Shaping a minibinder for an Actinomadura peptidoglycan-binding protein

The target is a peptidoglycan-binding protein from Actinomadura syzygii, or possibly one domain of it, and the binder is a 91-residue helical miniprotein.

Target sequence: MPWATPTLLKGSTGPRVKWLQDALVGLGYELDVAGAFGRDTKKGVLAFQKGHRDENGNKLAADGEYGHHSARALFIAHGGAPQHAI

Starting binder: SLDKMLKNFFPNDPEIRKLLKEAIEEVIEKLEKASKKERQRLIEKSLKDFRKKAEKKVKDKDNRELGDEFLELMLELMDMVIERKREAAAQ

Structure prediction before any mutation:
Amino acid sequence: MPWATPTLLKGSTGPRVKWLQDALVGLGYELDVAGAFGRDTKKGVLAFQKGHRDENGNKLAADGEYGHHSARALFIAHGGAPQHAI
Amino acid sequence: SLDKMLKNFFPNDPEIRKLLKEAIEEVIEKLEKASKKERQRLIEKSLKDFRKKAEKKVKDKDNRELGDEFLELMLELMDMVIERKREAAAQ
Repeated sequence: MPWATPTLLKGSTGPRVKWLQDALVGLGYELDVAGAFGRDTKKGVLAFQKGHRDENGNKLAADGEYGHHSARALFIAHGGAPQHAI
Repeated sequence: SLDKMLKNFFPNDPEIRKLLKEAIEEVIEKLEKASKKERQRLIEKSLKDFRKKAEKKVKDKDNRELGDEFLELMLELMDMVIERKREAAAQ
């Protein structure tokens, strides 16, 4: 299960981090796309979590860590599912 | 739109964007018409077909894996939406 891979958090590096950073920049968050999950990436994830809900309409855990639930919400925010499905 | 979403997730990878768009567009109408069991088959086939095409056309293994993750999550979300619409219509 590729999207069930480990949660991305401060200190994480690599192409999955770059991918997350690209997607956040696409939604208008200000951060560098360097493939290193630093303070700015954590702030972006946290801001995203606070401003969005999961697919059931429930609040996301606002912990600044990018896991499965935040990934589904990020896709929905980009238009991956109808808004009322949240 | 799908084009904008793909550009946001894969800004520097036009071949991956093309392959993902083709895979999603090919299967979406079929998914909307299909039973639950048939949707599972269609999703598995779409993923398998994408993996074969990406292996031939995209050299970077990391980009192939990211494309696979994108498609799997998109198809899962599409399946979820279809199922919820049918549950609502049945009540």

The site is mostly helical. One stretch of the target supplies P15, R16, W19 and G26, another supplies R72, F75, I76 and H78, and a loop adds E55 and N56. The binder meets it with helix 1, the following loop and helix 4.

Nothing here has been made or tested, so all structures and binding effects are predictions. Each candidate is built on the template, the best design so far, and its replacements are kept only if it beats that template.

1. The first candidate combines M5Q and R84F. Binder M5 lies against target F75, H78 and G80, while R84 hydrogen-bonds to N56 and the backbone of E55. Upon these replacements, the complex is predicted to form far less readily. No reliable binding geometry emerges. Either a more polar residue beside F75 or the loss of arginine's hydrogen-bond donors could be responsible.

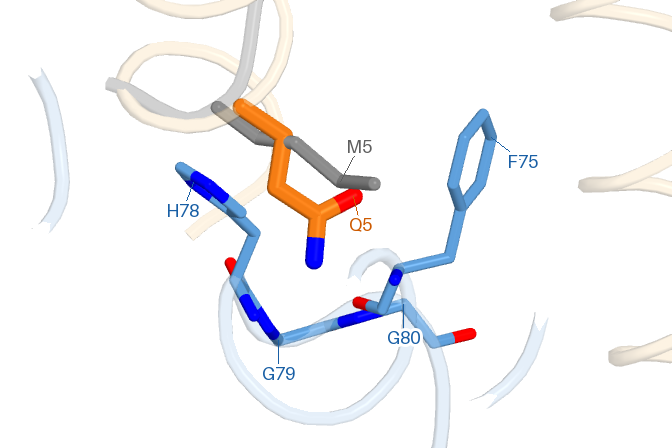
M5Q laid onto the template's pose near target F75, H78 and G80, with the old side chain gray, the new one orange and target residues blue. Each close-up shows one of several predicted models, with close polar atoms joined by dashes; a bond that most other predictions lack is treated as absent in the text.

2. F70L, L73F and M74K alter three helix 4 residues that all touch target F75, with F70 also reaching W19. If they are introduced, the predicted verdict is severe impairment. The model cannot place the binder with confidence. Reshaping a hydrophobic cluster while adding a charge probably spoils its fit.

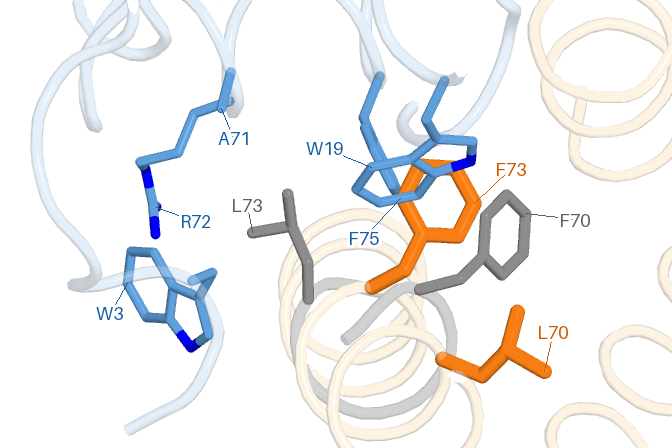
L73F and F70L laid onto the template's pose near target W3, W19 and F75.

3. L73Q replaces a binder leucine that touches target W3, A71 and F75. What it produces is tighter predicted binding, and this candidate becomes the template. Of those contacts, glutamine keeps only F75. The contacts do not explain the gain, though a flexible, unbranched side chain may sit more comfortably here.

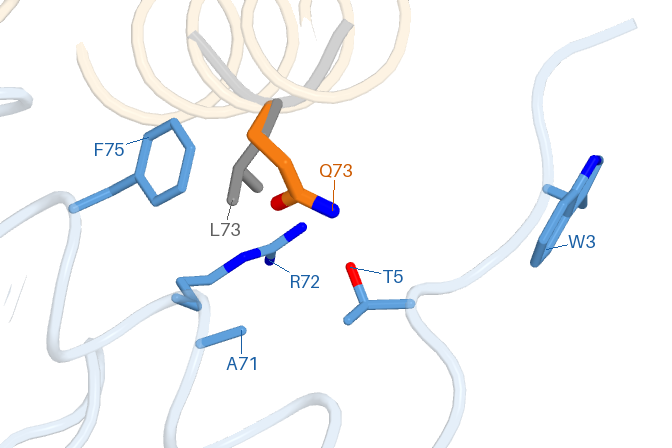
L73Q beside target W3, A71, R72 and F75.

4. Next come E72R and M74Y. Binder E72 now touches target P2, and M74 touches F75 and G80. If both are applied, binding is expected to stay about flat, so the template stands. The arginine finds no lasting partner and the tyrosine keeps only G80, suggesting that both positions are peripheral.

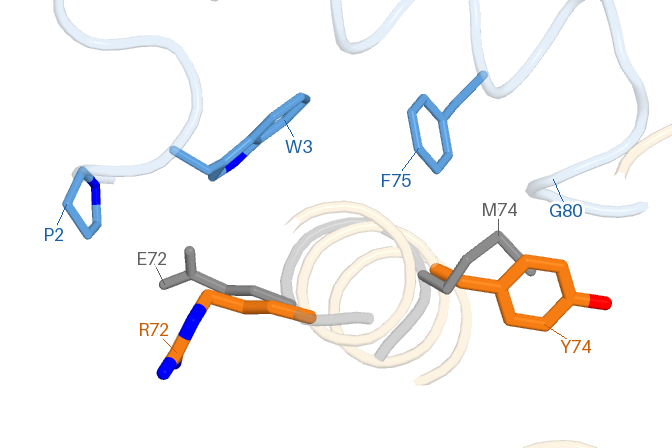
M74Y and E72R with target P2, W3, F75 and G80.

5. F10Y and F70W enlarge two binder phenylalanines that rest against target W19, the latter also against F75. The computed outcome is a loss of binding. Y10 hydrogen-bonds to W19, but W70 leaves that ring, and the backbone hydrogen bond from binder F9 to W19 disappears. The new bond apparently cannot make up for the disturbance.

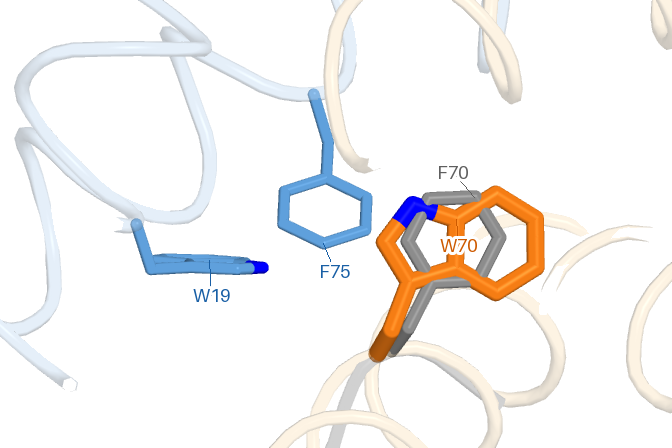
F70W with target W19 and F75.

6. D62E and E72M change binder residues that touch target P15 and P2, respectively. Upon this pair, the modelled complex forms much less readily. E62 still meets P15, and M72 shifts to W3. These modest differences do not account for so large a drop.

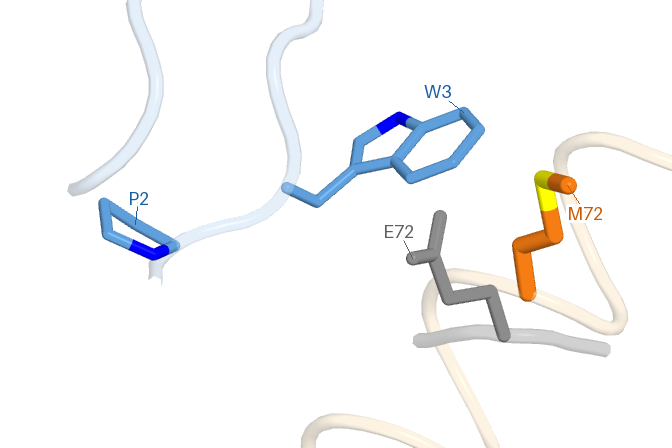
E72M near target P2 and W3.

7. E72R returns, now with V81K. Binder E72 touches target P2, while V81 only grazes A81, P82 and A85. If these are introduced, the predicted verdict is improvement, and both enter the template. K81 settles against P82, the new arginine just brushes P2, and binder Q73 gains a hydrogen bond to target R72. Lysine's reach may help, but neither replacement is tried alone.

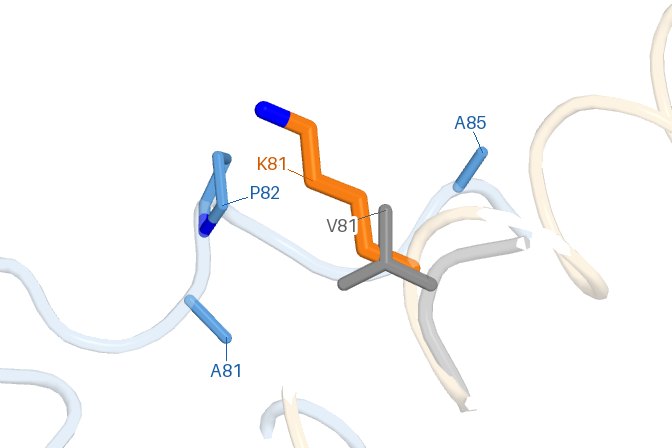
V81K near target A81, P82 and A85.

8. Q73L and K81V restore two starting residues. Binder Q73 touches target W3 and F75 and hydrogen-bonds to target R72, while K81 lies against P82. What the reversal produces is weaker predicted binding. Leucine touches target A71, R72 and F75 but cannot make the hydrogen bond, and valine meets A81 instead of P82. This suggests that the binder's R72 is not enough to sustain the earlier gains.

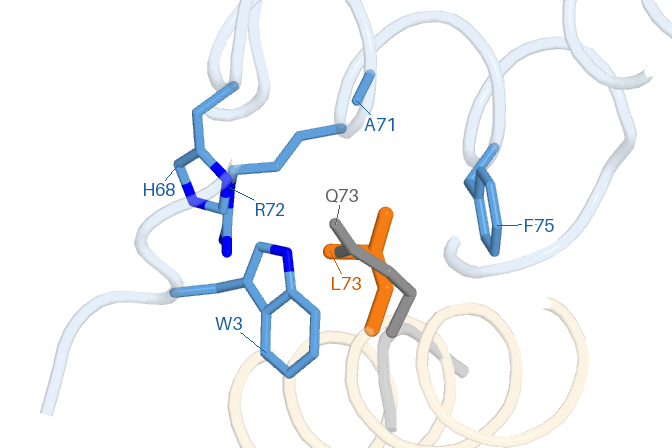
Q73L among target W3, A71, R72 and F75.

9. This candidate carries N8R, L66W and R84H. Binder N8 nestles against target G26 and hydrogen-bonds to H78, L66 touches R16 and W19, and R84 holds E55 and N56. If all three are applied, predicted binding goes down sharply. No dependable pose is found. Crowding at 8 or 66, or shorter reach at 84, could each contribute.

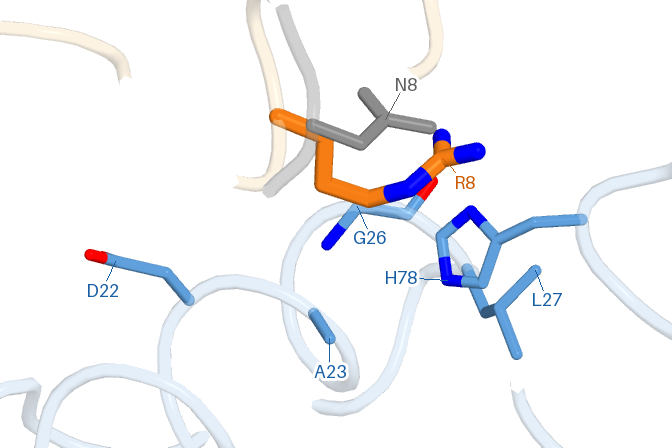
N8R laid onto the template's pose near target D22, G26 and H78.

10. N8H and F70Y change the binder asparagine beside target G26 and H78 and the phenylalanine against W19 and F75. The expected outcome is a large loss of binding. The binder's placement is uncertain. Histidine may be too bulky beside G26, or tyrosine's hydroxyl may lack a partner among the rings.

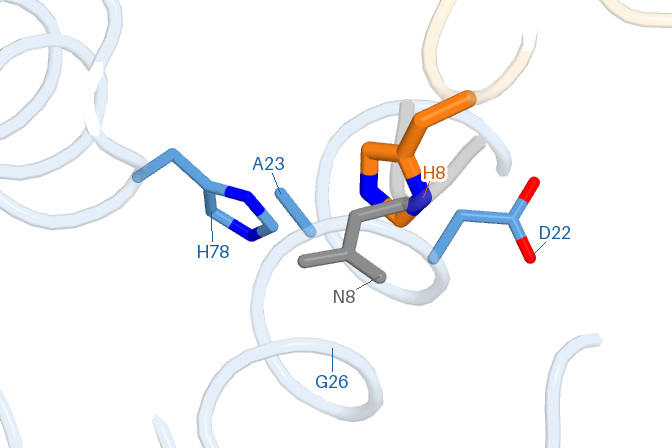
N8H near target A23, G26 and H78.

11. L66M and Q73M replace binder residues that touch target R16 and W19, and W3, R72 and F75, respectively. Upon these replacements, the complex is predicted to form about as readily, and the template stays. M66 adds P15, M73 trades the hydrogen bond for broader nonpolar contact, and binder E69 hydrogen-bonds to target T5. Position 73 may therefore need flexibility more than polarity.

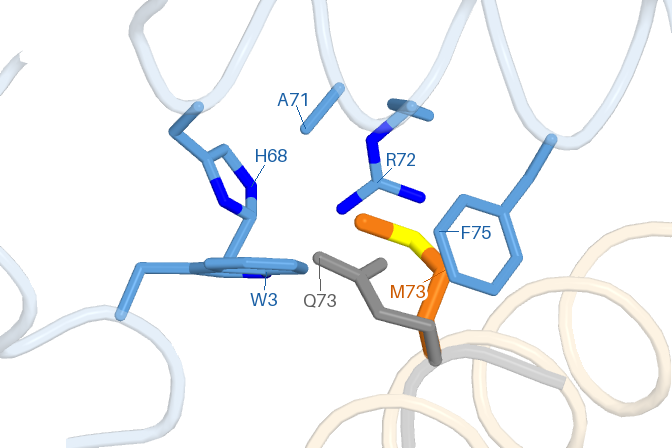
Q73M among target W3, A71, R72 and F75.

12. E69V, Q73W and K81L come together. Binder E69 touches target W3 and W19, Q73 sits by W3, R72 and F75, and K81 meets P82. If they are introduced, the computed verdict is heavy impairment. W73 spreads from W3 to W19, yet V69 loses W3, L81 leaves P82, and binder E76 loses its salt bridge to target R72. Extra hydrophobic surface seems a poor exchange for polar interactions here.

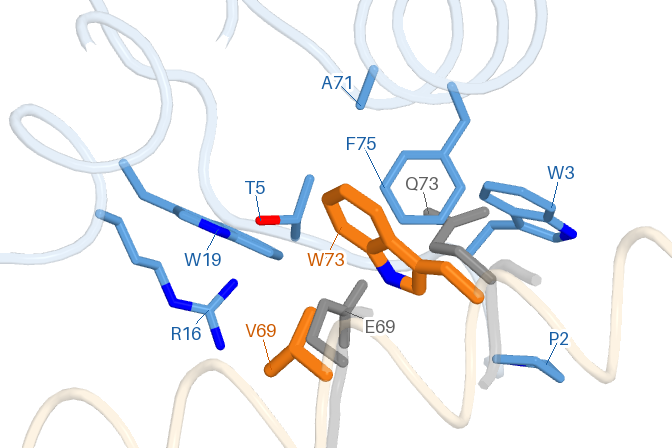
Q73W and E69V with target W3, T5, W19 and F75.

13. The replacements here are L66F, L77W and R84K. Binder L66 touches target R16 and W19, L77 touches R72, I76 and A81, and R84 bonds to E55 and N56. What they produce is much weaker predicted binding. Both new rings find contacts, but K84 hardly reaches its partners, target R72 loses its bonds to binder Q73 and E76, and binder F70 leaves W19. The added bulk may push helix 4 out of place.

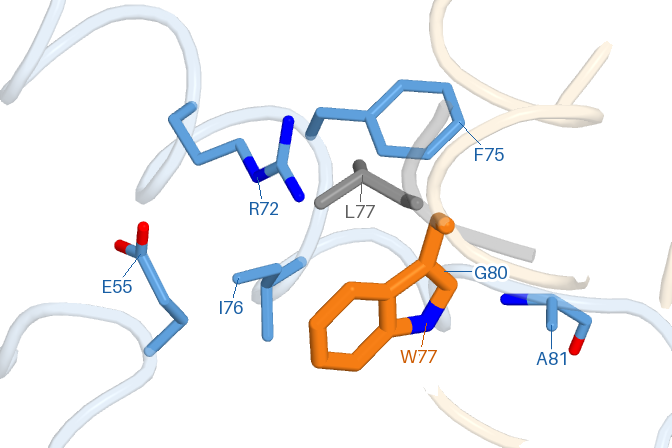
L77W among target E55, I76, G80 and A81.

14. N8E alone changes the binder residue that lies against target G26 and H78 and hydrogen-bonds to the latter. If it is applied, binding is predicted to fall steeply. No trustworthy pose remains. Since arginine and histidine also appear only in much poorer candidates, this spot probably needs asparagine's compact amide rather than either charge.

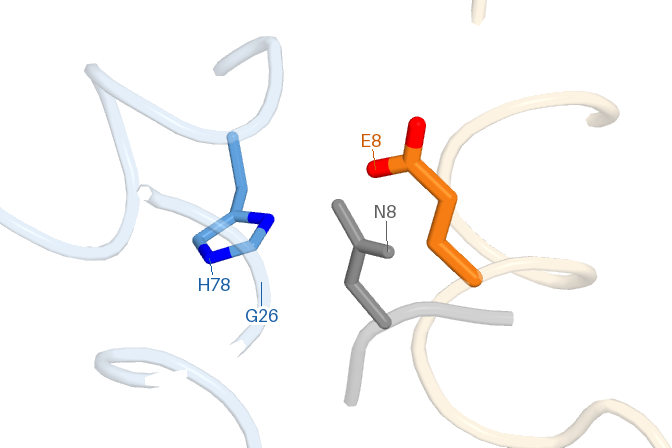
N8E beside target G26 and H78.

15. N63L, L77I and M78Q follow. Of the old binder residues, only L77 has lasting contacts, with target R72, I76 and A81. The predicted outcome is a gain in binding, and all three join the template. I77 keeps R72 and I76 and exchanges A81 for F75, while binder M74 loses its target contacts. Isoleucine may fit this patch better, but L63 and Q78, still without target partners, could act through the binder's fold.

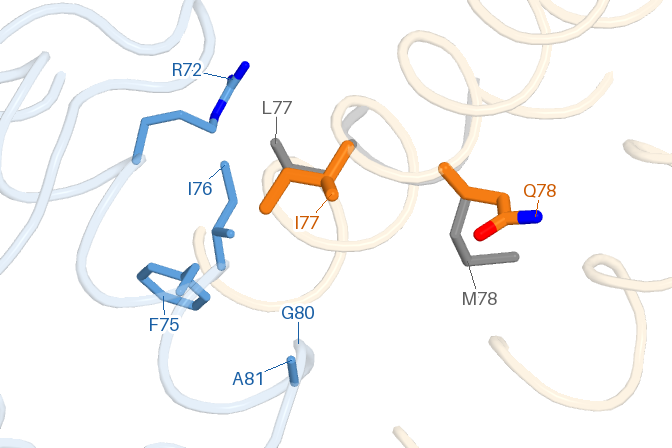
L77I and M78Q with target R72, F75, I76 and A81.

16. D62F, E69F and R84Y put rings where binder residues meet target P15, T5 and W19, and E55 and N56, respectively. Upon these replacements, the complex is expected to form far less readily. The model finds no convincing arrangement. Three charged residues are lost at once, and bulky rings probably suit at least one of these spots poorly.

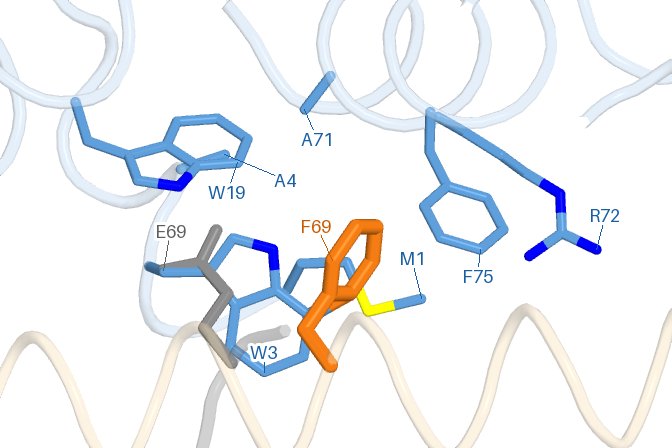
E69F near target W3, A4 and W19.

The best design overall is candidate 15, carrying N63L, E72R, L73Q, L77I, M78Q and V81K. Its modelled interface is confident, and its predicted binding is far better than that of the starting binder.

Final binder: SLDKMLKNFFPNDPEIRKLLKEAIEEVIEKLEKASKKERQRLIEKSLKDFRKKAEKKVKDKDLRELGDEFLRQMLEIQDMKIERKREAAAQ

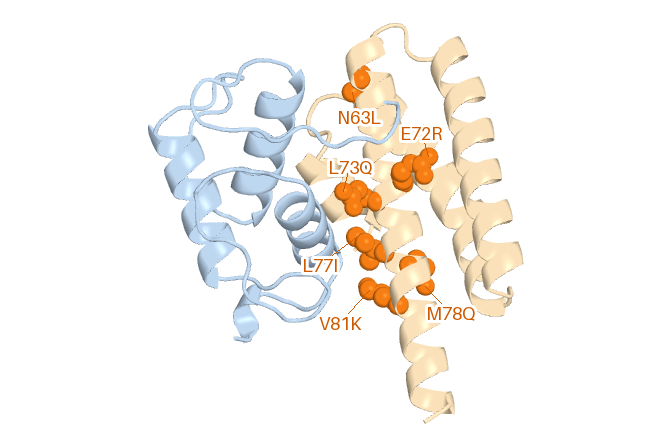
The final complex, with the target pale blue, the binder pale orange and side chains that differ from the start as orange spheres.

For this target, the predictions favor a hydrophobic center around its W19 and F75, supplied by binder M5, F9, F10, L66, F70 and I77. Binder position 73 does best with a flexible, unbranched side chain: glutamine beats leucine, and methionine appears tolerable.

Around that center, they favor specific polar partners: binder N8 for target H78, Q73 and E76 for target R72, and R84 for E55 and N56. Evidence is most direct for N8, since R84 is only ever replaced alongside other residues. Binder positions 72 and 74 look more permissive.

The predictions argue against longer or charged residues at binder position 8, giving up R84 or F70, and adding large rings at 66, 69, 73 or 77. Touching more of the target seems to matter less than preserving the fit around W19 and F75 and the polar bonds beside it.